# Reviewing a minibinder against a Micrococcales polyketide cyclase

A tryptophan on a proline-rich loop is the landmark of this site on a polyketide cyclase from Micrococcales. The site also takes in several methionines, a phenylalanine and scattered acidic side chains. The binder has 74 residues arranged in three helices.

Target sequence: MPVISARTDLDALSMTFVTEHDAPVDRVWQLWADPRQLERWWGPPEWPATFTRHDFVPGGWSTYVMTGPSGERAPGWWIATRVSAPHRFEFDDGFEGQDGEPDPAMPAISCTVELDDVGGGRTRMTFTSRFPTPGDQAMLNGMGIEEGTRAALGQIDELLA

Starting binder: ENVVEELLRRLREIRGEGEPYTYKEQLMIRGAIGVNEALQQFRAALDPLADAMEAEELERIDRFLAIVAAEEAQ

Folding the sequences together gives this model.
């Protein structure tokens, strides 16, 4: 079962997805820690991601490009703010600066990943995005960011099989 | 062809080739990727329905033509 709930909170400027997986926490953690697994699900099916850098430590950078069906490219960057294996990963999901590097002065989406052992060899994952402003959240919600995120998360169970 | 390709094409016309996208433009691109995914899911649901409707209509036509042929053979 991929996404079991999704909630938008306009007061907290957040969007939260909950998934559950038939896999232990350490296995689900590798979906984030191993860039070869991460790139198989991070982008939605029509826009898969390729990760060229994934320094999975506090302060580490990740670089990725989502590539569309006609070869169009949409780059992105993460800066890890917390990596507490195997339960908690926090990062800023940022945008390309003028020099092609993450720019910490630019707005970013603050993301939190929490993995909980819920018994029976199962893991619950809670993925929360916090948007920089209410206007940015409204723009992205109106443009279908929830459906894109749901589609990306929906690829995880195939990968775990 | 899709909304993301059209957005990118228009942005290139405004900013010129090779210029980096602003923060708001990058937000729009991520949003458009989400819209594109929603549209693909919608189309995937509709295509089987359209195929089924066409097959059903062709069956009606065949049945009608068989009735006409049977009446003319009398």

Every structure here is modelled, and every verdict on binding is a prediction from that modelling rather than a measurement. Each mutant is made from the best design so far, and substituted positions always belong to the binder.

## Mutant 1

The substitutions are R to K at position 30, V to Y at 35 and E to I at 37. R30 bonds to target Y64, D93 and G94, V35 meets target M143, and E37 lies against target P44, P45 and A151.

Assuming the binder acquires these, the complex is predicted to be about as stable as before. The mutant has no reliable pose to explain the tie, and the starting design stays.

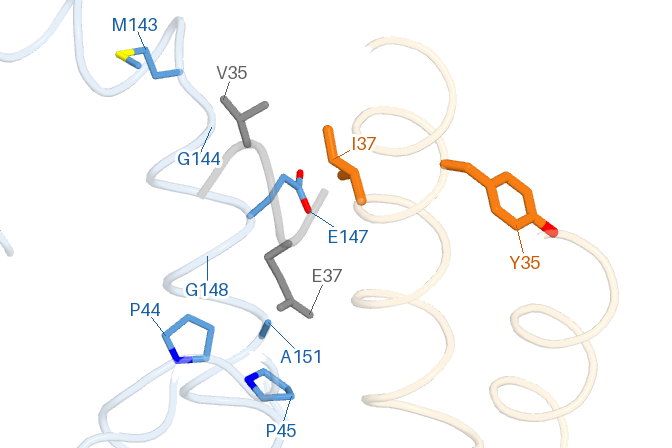
E to I at 37 and V to Y at 35, overlaid on the earlier pose, with old side chains gray, new ones orange, and target residues including P44 and M143 blue. Only one of the repeated predictions is pictured each time, with dashes for its possible hydrogen bonds; the description keeps to bonds found in a majority of the models.

## Mutant 2

This mutant takes Y to P at position 23, K to R at 24 and R to K at 43. Y23 touches target F95, M106 and P107, both Y23 and K24 bond to target D136, and R43 has no steady partner.

Under these substitutions, predicted binding is worse. The pose is uncertain, but proline removes the tyrosine's hydroxyl and may disturb helix 2.

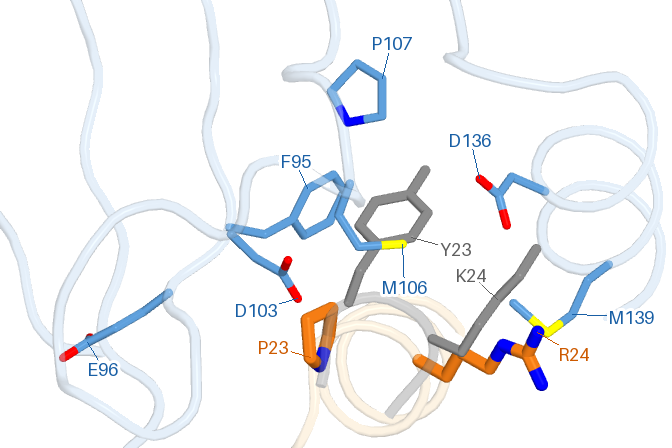
Y to P at 23 and K to R at 24, with target F95, M106 and D136.

## Mutant 3

The changes are L to T at position 8, Q to F at 26, L to Y at 27 and N to Q at 36. L8 touches target E72, Q26 bonds to the target's E96 backbone, L27 sits among target F95, M139 and L140, and N36 grazes the tryptophan loop.

This binder is a weaker predicted hit than the best design so far. No placement is dependable, though the new rings may crowd target F95.

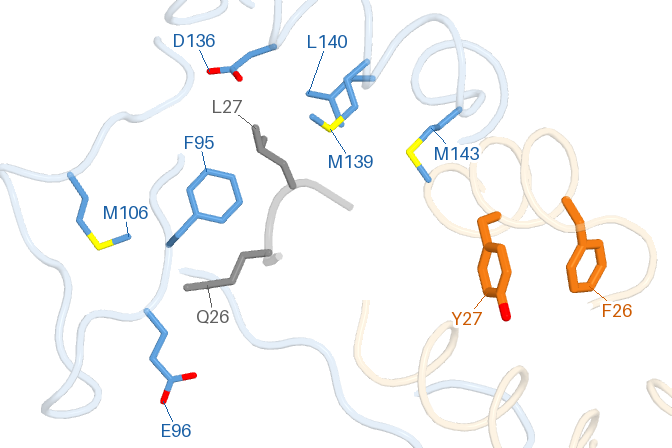
L to Y at 27 and Q to F at 26, overlaid on the earlier pose beside target F95, E96 and L140.

## Mutant 4

A to S at position 32 accompanies V to I at 35. A32 brushes target M143, which V35 holds through packing and a backbone hydrogen bond.

Carrying both, the binder is predicted to be impaired. Its pose is unresolved, leaving the cause unclear.

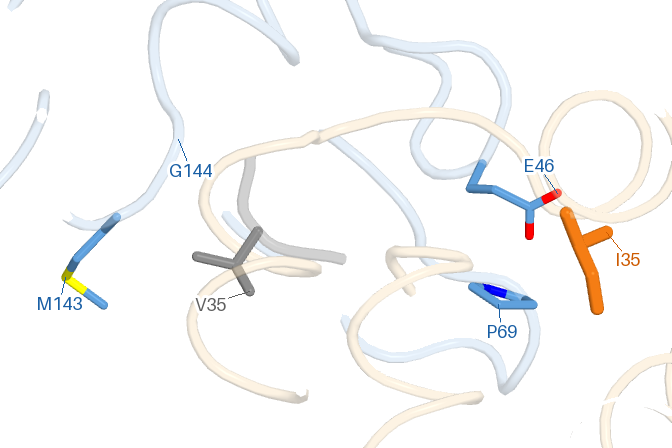
V to I at 35, overlaid on the earlier pose with target M143 and G144.

## Mutant 5

Here the substitutions are R to W at position 30, A to M at 32 and V to L at 35. R30 forms a salt bridge with target D93, while the others lie by target M143.

With these acquired, the complex is expected to be about as stable as before, so they are not kept. No trustworthy pose shows why losing the arginine is tolerated.

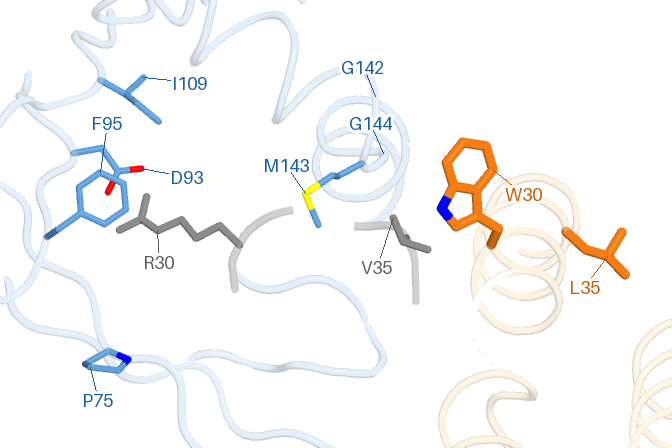
R to W at 30 and V to L at 35, overlaid on the earlier pose with target D93, F95 and M143.

## Mutant 6

E to S at position 5 joins G to S at 34. E5 hydrogen-bonds to target S70, and G34 skims the target around G144 and G148.

Under this pair, computed binding is worse. Serine at 5 may be too short to keep the bond, but the geometry is uncertain.

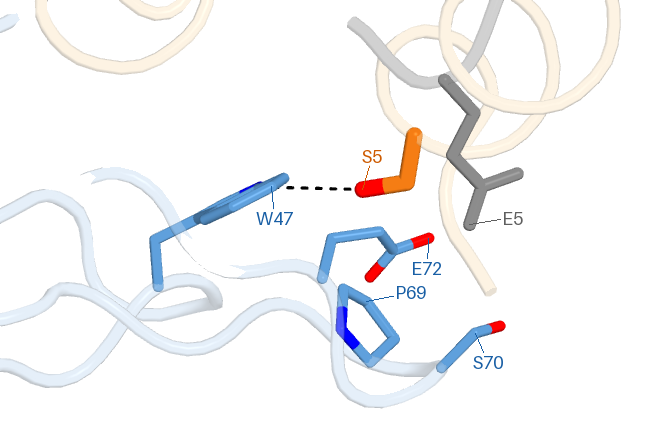
E to S at 5, with target W47, S70 and E72.

## Mutant 7

The substitutions are G to N at position 31, G to M at 34 and V to F at 35. The glycines only graze the target between L140 and G148, while V35 rests on target M143.

This binder is a far stronger predicted hit and becomes the best design so far. N31 touches target L140 and hydrogen-bonds to the M143 backbone. M34 reaches target G148 and T149, and F35 covers target G144 and E147. Helix 1 loses its bonds to target S70 and E72.

The target's glycines probably leave room that larger binder side chains can fill, although no single substitution can take the credit.

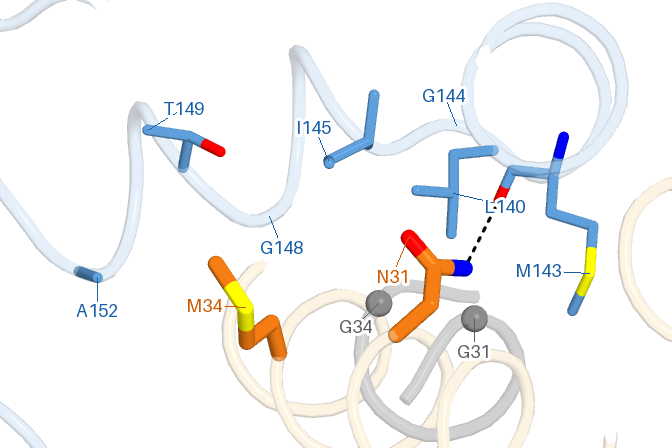
G to N at 31 and G to M at 34, with target L140, M143 and G148.

## Mutant 8

F to Q at position 35 comes with A to T at 38. Both old residues touch target E147, and F35 also covers target G144.

Carrying these, the binder is greatly impaired in predicted binding, with no settled pose. Glutamine may poorly replace a flat ring over glycine, and branched threonine may strain the helix.

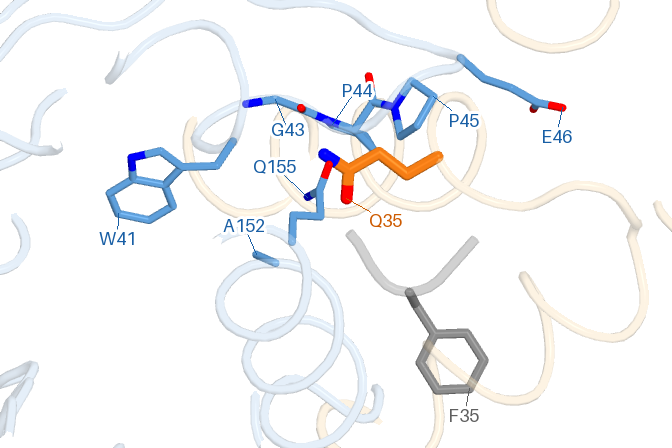
F to Q at 35, overlaid on the earlier pose, with target P44, P45 and A152.

## Mutant 9

This mutant takes M to R at position 28, R to G at 30, I to Q at 33 and F to M at 64. M28 and F64 touch target M139 and M143, R30 pairs with target D93, and I33 meets target P44, W47 and M66.

Assuming these changes, the modelled complex is far less stable. The pose is unreliable, but polar groups on greasy patches and removal of the arginine are plausible costs.

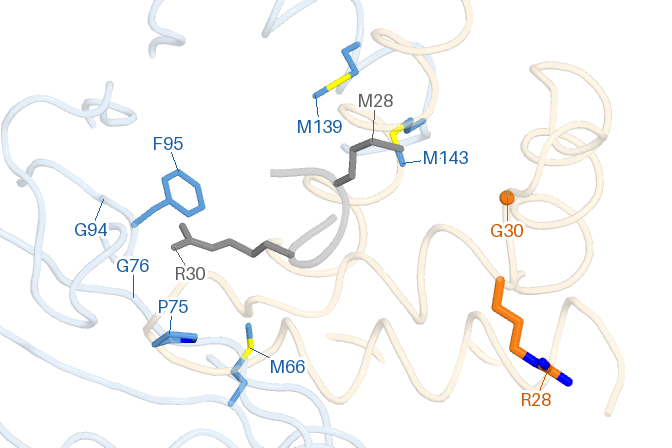
R to G at 30 and M to R at 28, overlaid on the earlier pose with target F95, M139 and M143.

## Mutant 10

The changes are N to I at position 2, Q to N at 26 and E to H at 57. N2 brushes target E46, Q26 touches target F95 and bonds to the E96 backbone, and E57 leans on target M143.

Under these substitutions, predicted binding is far worse. N26 keeps target F95 but loses the hydrogen bond, probably because it is one carbon shorter. I2 and H57 have no steady partners, and binder Y23 releases target M106 and D136, so the cost may be shared.

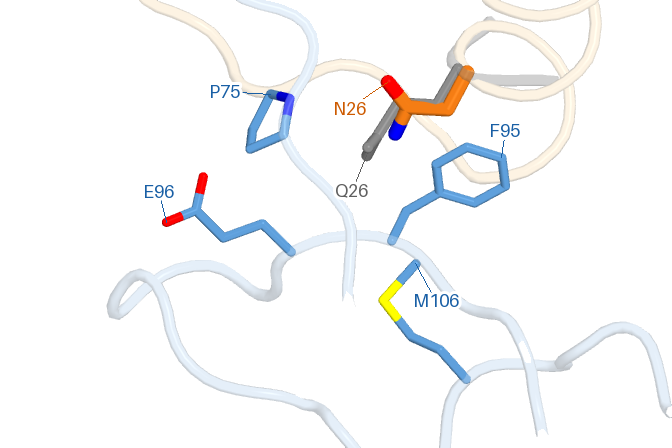
Q to N at 26, with target F95 and E96.

## Mutant 11

The substitutions are Q to Y at position 26, M to Y at 34, A to F at 38 and R to Y at 60. Q26 and R60 bond to the target backbone at E96 and G142 respectively, while M34 and A38 cover target E147 to T149.

This binder is a far weaker predicted hit. It cannot be placed with confidence, and so many rings may be too bulky for the fit.

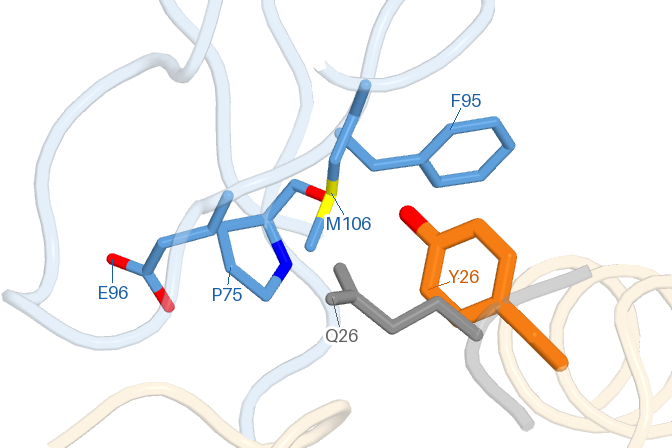
Q to Y at 26, overlaid on the earlier pose beside target F95 and E96.

## Mutant 12

This mutant has L to F at position 27, M to A at 28, R to Q at 60 and I to L at 61. L27 and M28 share target M139, R60 bonds to target G142, and I61 grazes target M143.

Carrying these, the binder is predicted to be greatly impaired. Its pose is doubtful, but enlarging one helix 2 side chain while shrinking its neighbour may spoil the packing.

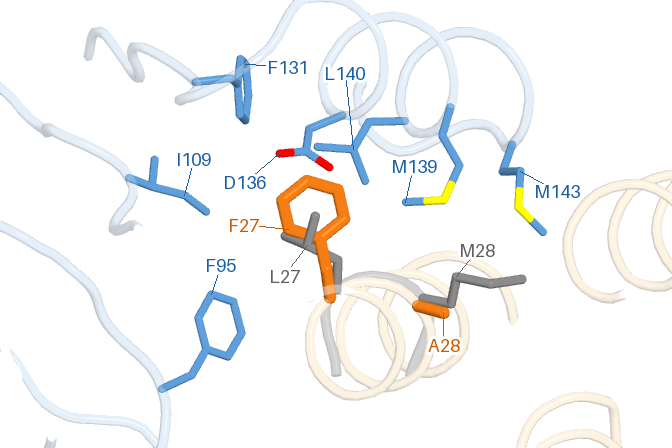
L to F at 27 and M to A at 28, with target F95, M139 and L140.

## Mutant 13

The changes are K to L at position 24, N to G at 31, M to G at 34 and Q to K at 41. The old residues engage target D136, M143, G148 and A151, respectively.

If the binder acquires these, the complex is expected to be far less stable. L24 trades the salt bridge for contact with target M139, both glycines make only glancing contact, and K41 has no steady partner. Binder F35 remains, which suggests that its ring cannot sustain the interface alone.

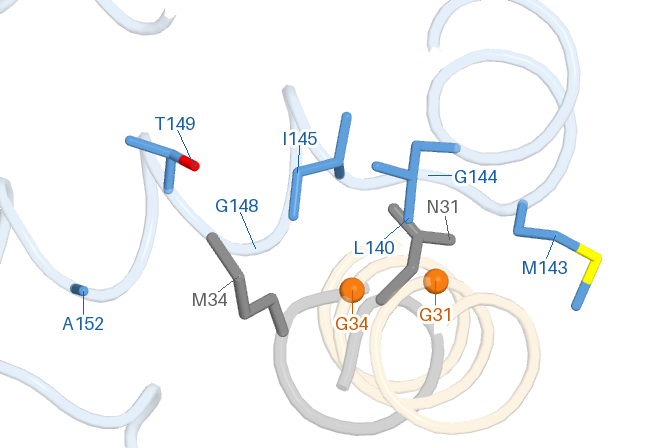
N to G at 31 and M to G at 34, with target L140, M143 and G148.

## Mutant 14

The substitutions are Y to V at position 23, I to L at 33, E to Y at 37 and F to W at 64. Y23 bonds to target D136, I33 and E37 flank target P44, and F64 covers target M139 and M143.

Under this set, predicted binding is better, and it becomes the best design so far. Y37 spans target P44, P45, A151 and Q155. L33 meets target W47 and M66, W64 adds target A138, and V23 keeps only target F95. Aromatic rings stack well on prolines, so Y37 may contribute, though its effect is not isolated.

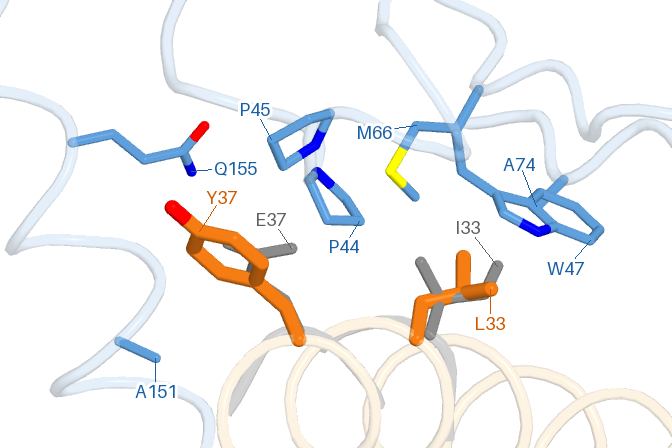
E to Y at 37 and I to L at 33, with target P44, P45, W47 and M66.

## Mutant 15

This mutant takes I to M at position 29, L to I at 33, E to D at 57 and V to G at 68. L33 touches target W47 and M66, and E57 touches target M143. I29 and V68 only skim the target.

This binder is a weaker predicted hit. I33 exchanges target M66 for P44, M29 and D57 lack steady partners, and binder R60 releases target G142 and M143. Thinner cover over the methionines may be responsible, and glycine could loosen helix 3.

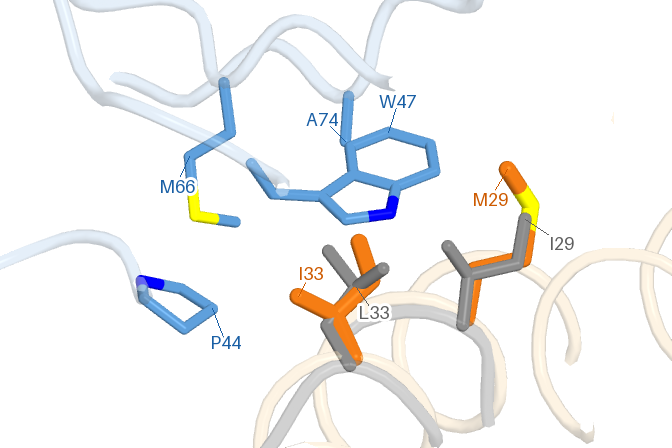
L to I at 33 and I to M at 29, with target P44, W47, M66 and A74.

## Mutant 16

The changes are L to F at position 8, K to L at 24, M to K at 34 and Y to I at 37. L8 touches target W47, K24 pairs with target D136, M34 covers target G148 and A152, and Y37 lies on target P44 and P45.

Carrying these, the binder is greatly impaired in computed binding. No clear pose emerges, but losing a salt bridge and placing a charge on a nonpolar patch are likely penalties.

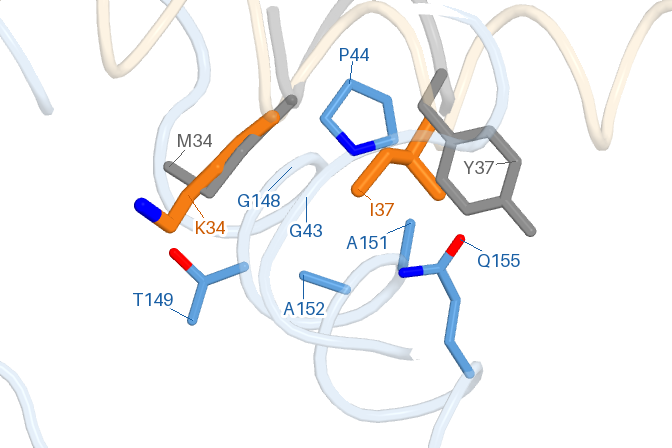
Y to I at 37 and M to K at 34, with target P44, G148 and A152.

## Mutant 17

R to K at position 30 accompanies L to M at 33. R30 pairs with target D93, hydrogen-bonds to target Y64 and the G94 backbone, and rests on target F95. L33 touches target W47 and M66.

Assuming both substitutions, the complex is predicted to be far less stable. M33 keeps its partners, whereas K30 keeps only the salt bridge, and binder R60 and W64 leave target M143.

Lysine probably cannot reproduce arginine's flat, hydrogen-bonding head. The ties in mutants 1 and 5 suggest that this cost depends on the surrounding interface.

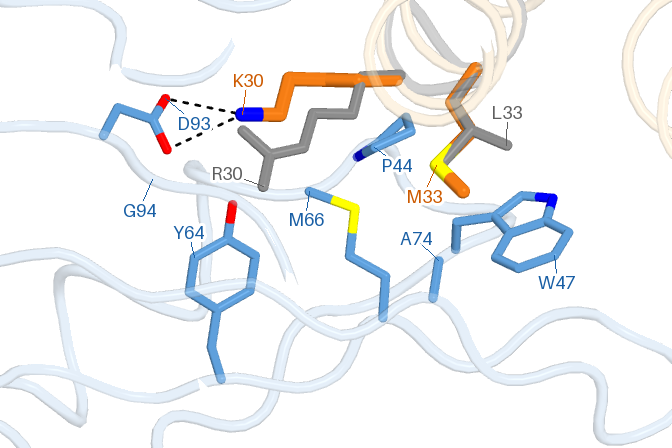
R to K at 30 and L to M at 33, with target W47, Y64 and D93.

## Mutant 18

The substitutions are V to I at position 4, L to I at 8 and K to E at 24. V4 and L8 touch target W47, and K24 pairs with target D136.

Under these changes, predicted binding is far worse. Repulsion between binder E24 and target D136 is a plausible cause, with no dependable pose to confirm it.

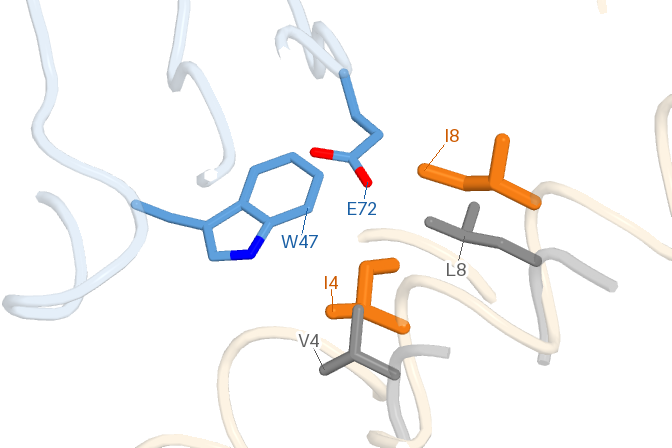
L to I at 8 and V to I at 4, with target W47 and E72.

## Mutant 19

E to F at position 57 joins R to N at 60. Both old residues touch target M143, and R60 also bonds to the target's G142 backbone.

This binder is a stronger predicted hit, and both substitutions are kept. F57 lies against target M143, while N60 has no steady partner. Binder R30 gains target M66 but loses its G94 bond, and binder L27 leaves target D136 and M139. A ring probably suits methionine better than a carboxylate does, although the two substitutions are not tested apart.

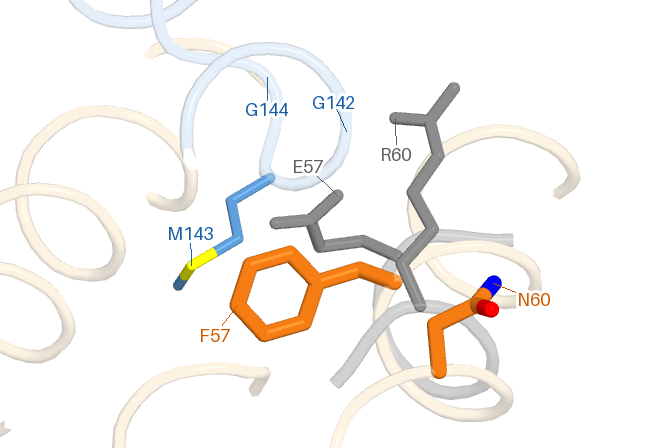
R to N at 60 and E to F at 57, with target G142, M143 and G144.

## The resulting design

The best design overall is mutant 19, which also carries the substitutions of mutants 7 and 14. It is predicted to bind far better than the start, and its interface is modelled with confidence.

Final sequence: ENVVEELLRRLREIRGEGEPYTVKEQLMIRNALMFNYALQQFRAALDPLADAMEAEFLENIDRWLAIVAAEEAQ

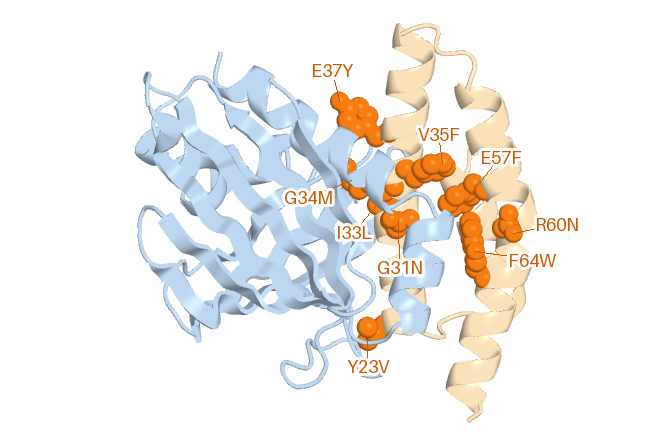
The final complex, with the target pale blue, the binder pale orange and side chains that differ from the start as orange spheres.

## What this target wants

The predictions favor a helix 2 that fills the space around the target's glycines and prolines. That means an amide at 31 to bond to the target's M143 backbone, methionine at 34 over target G148, and aromatic rings at 35 and 37 against target G144 and the P44–P45 pair.

They also favor nonpolar cover for the greasy patches. Binder V4, L8 and L33 surround target W47, and binder L27 meets target F95 and L140. Binder M28, F57 and W64 enclose the patch formed by target M139 and M143. The preferred polar anchors are arginine at 30 for target D93 and Y64, glutamine at 26 for the target's E96 backbone, and lysine at 24 for target D136.

Because the substitutions come in groups, these preferences are inferences. On that footing, the predictions favor avoiding glycine at 31 and 34, charge at 28 or 34, an acid at 24, extra bulk at 26 and 27, and shorter side chains at 26 and 30.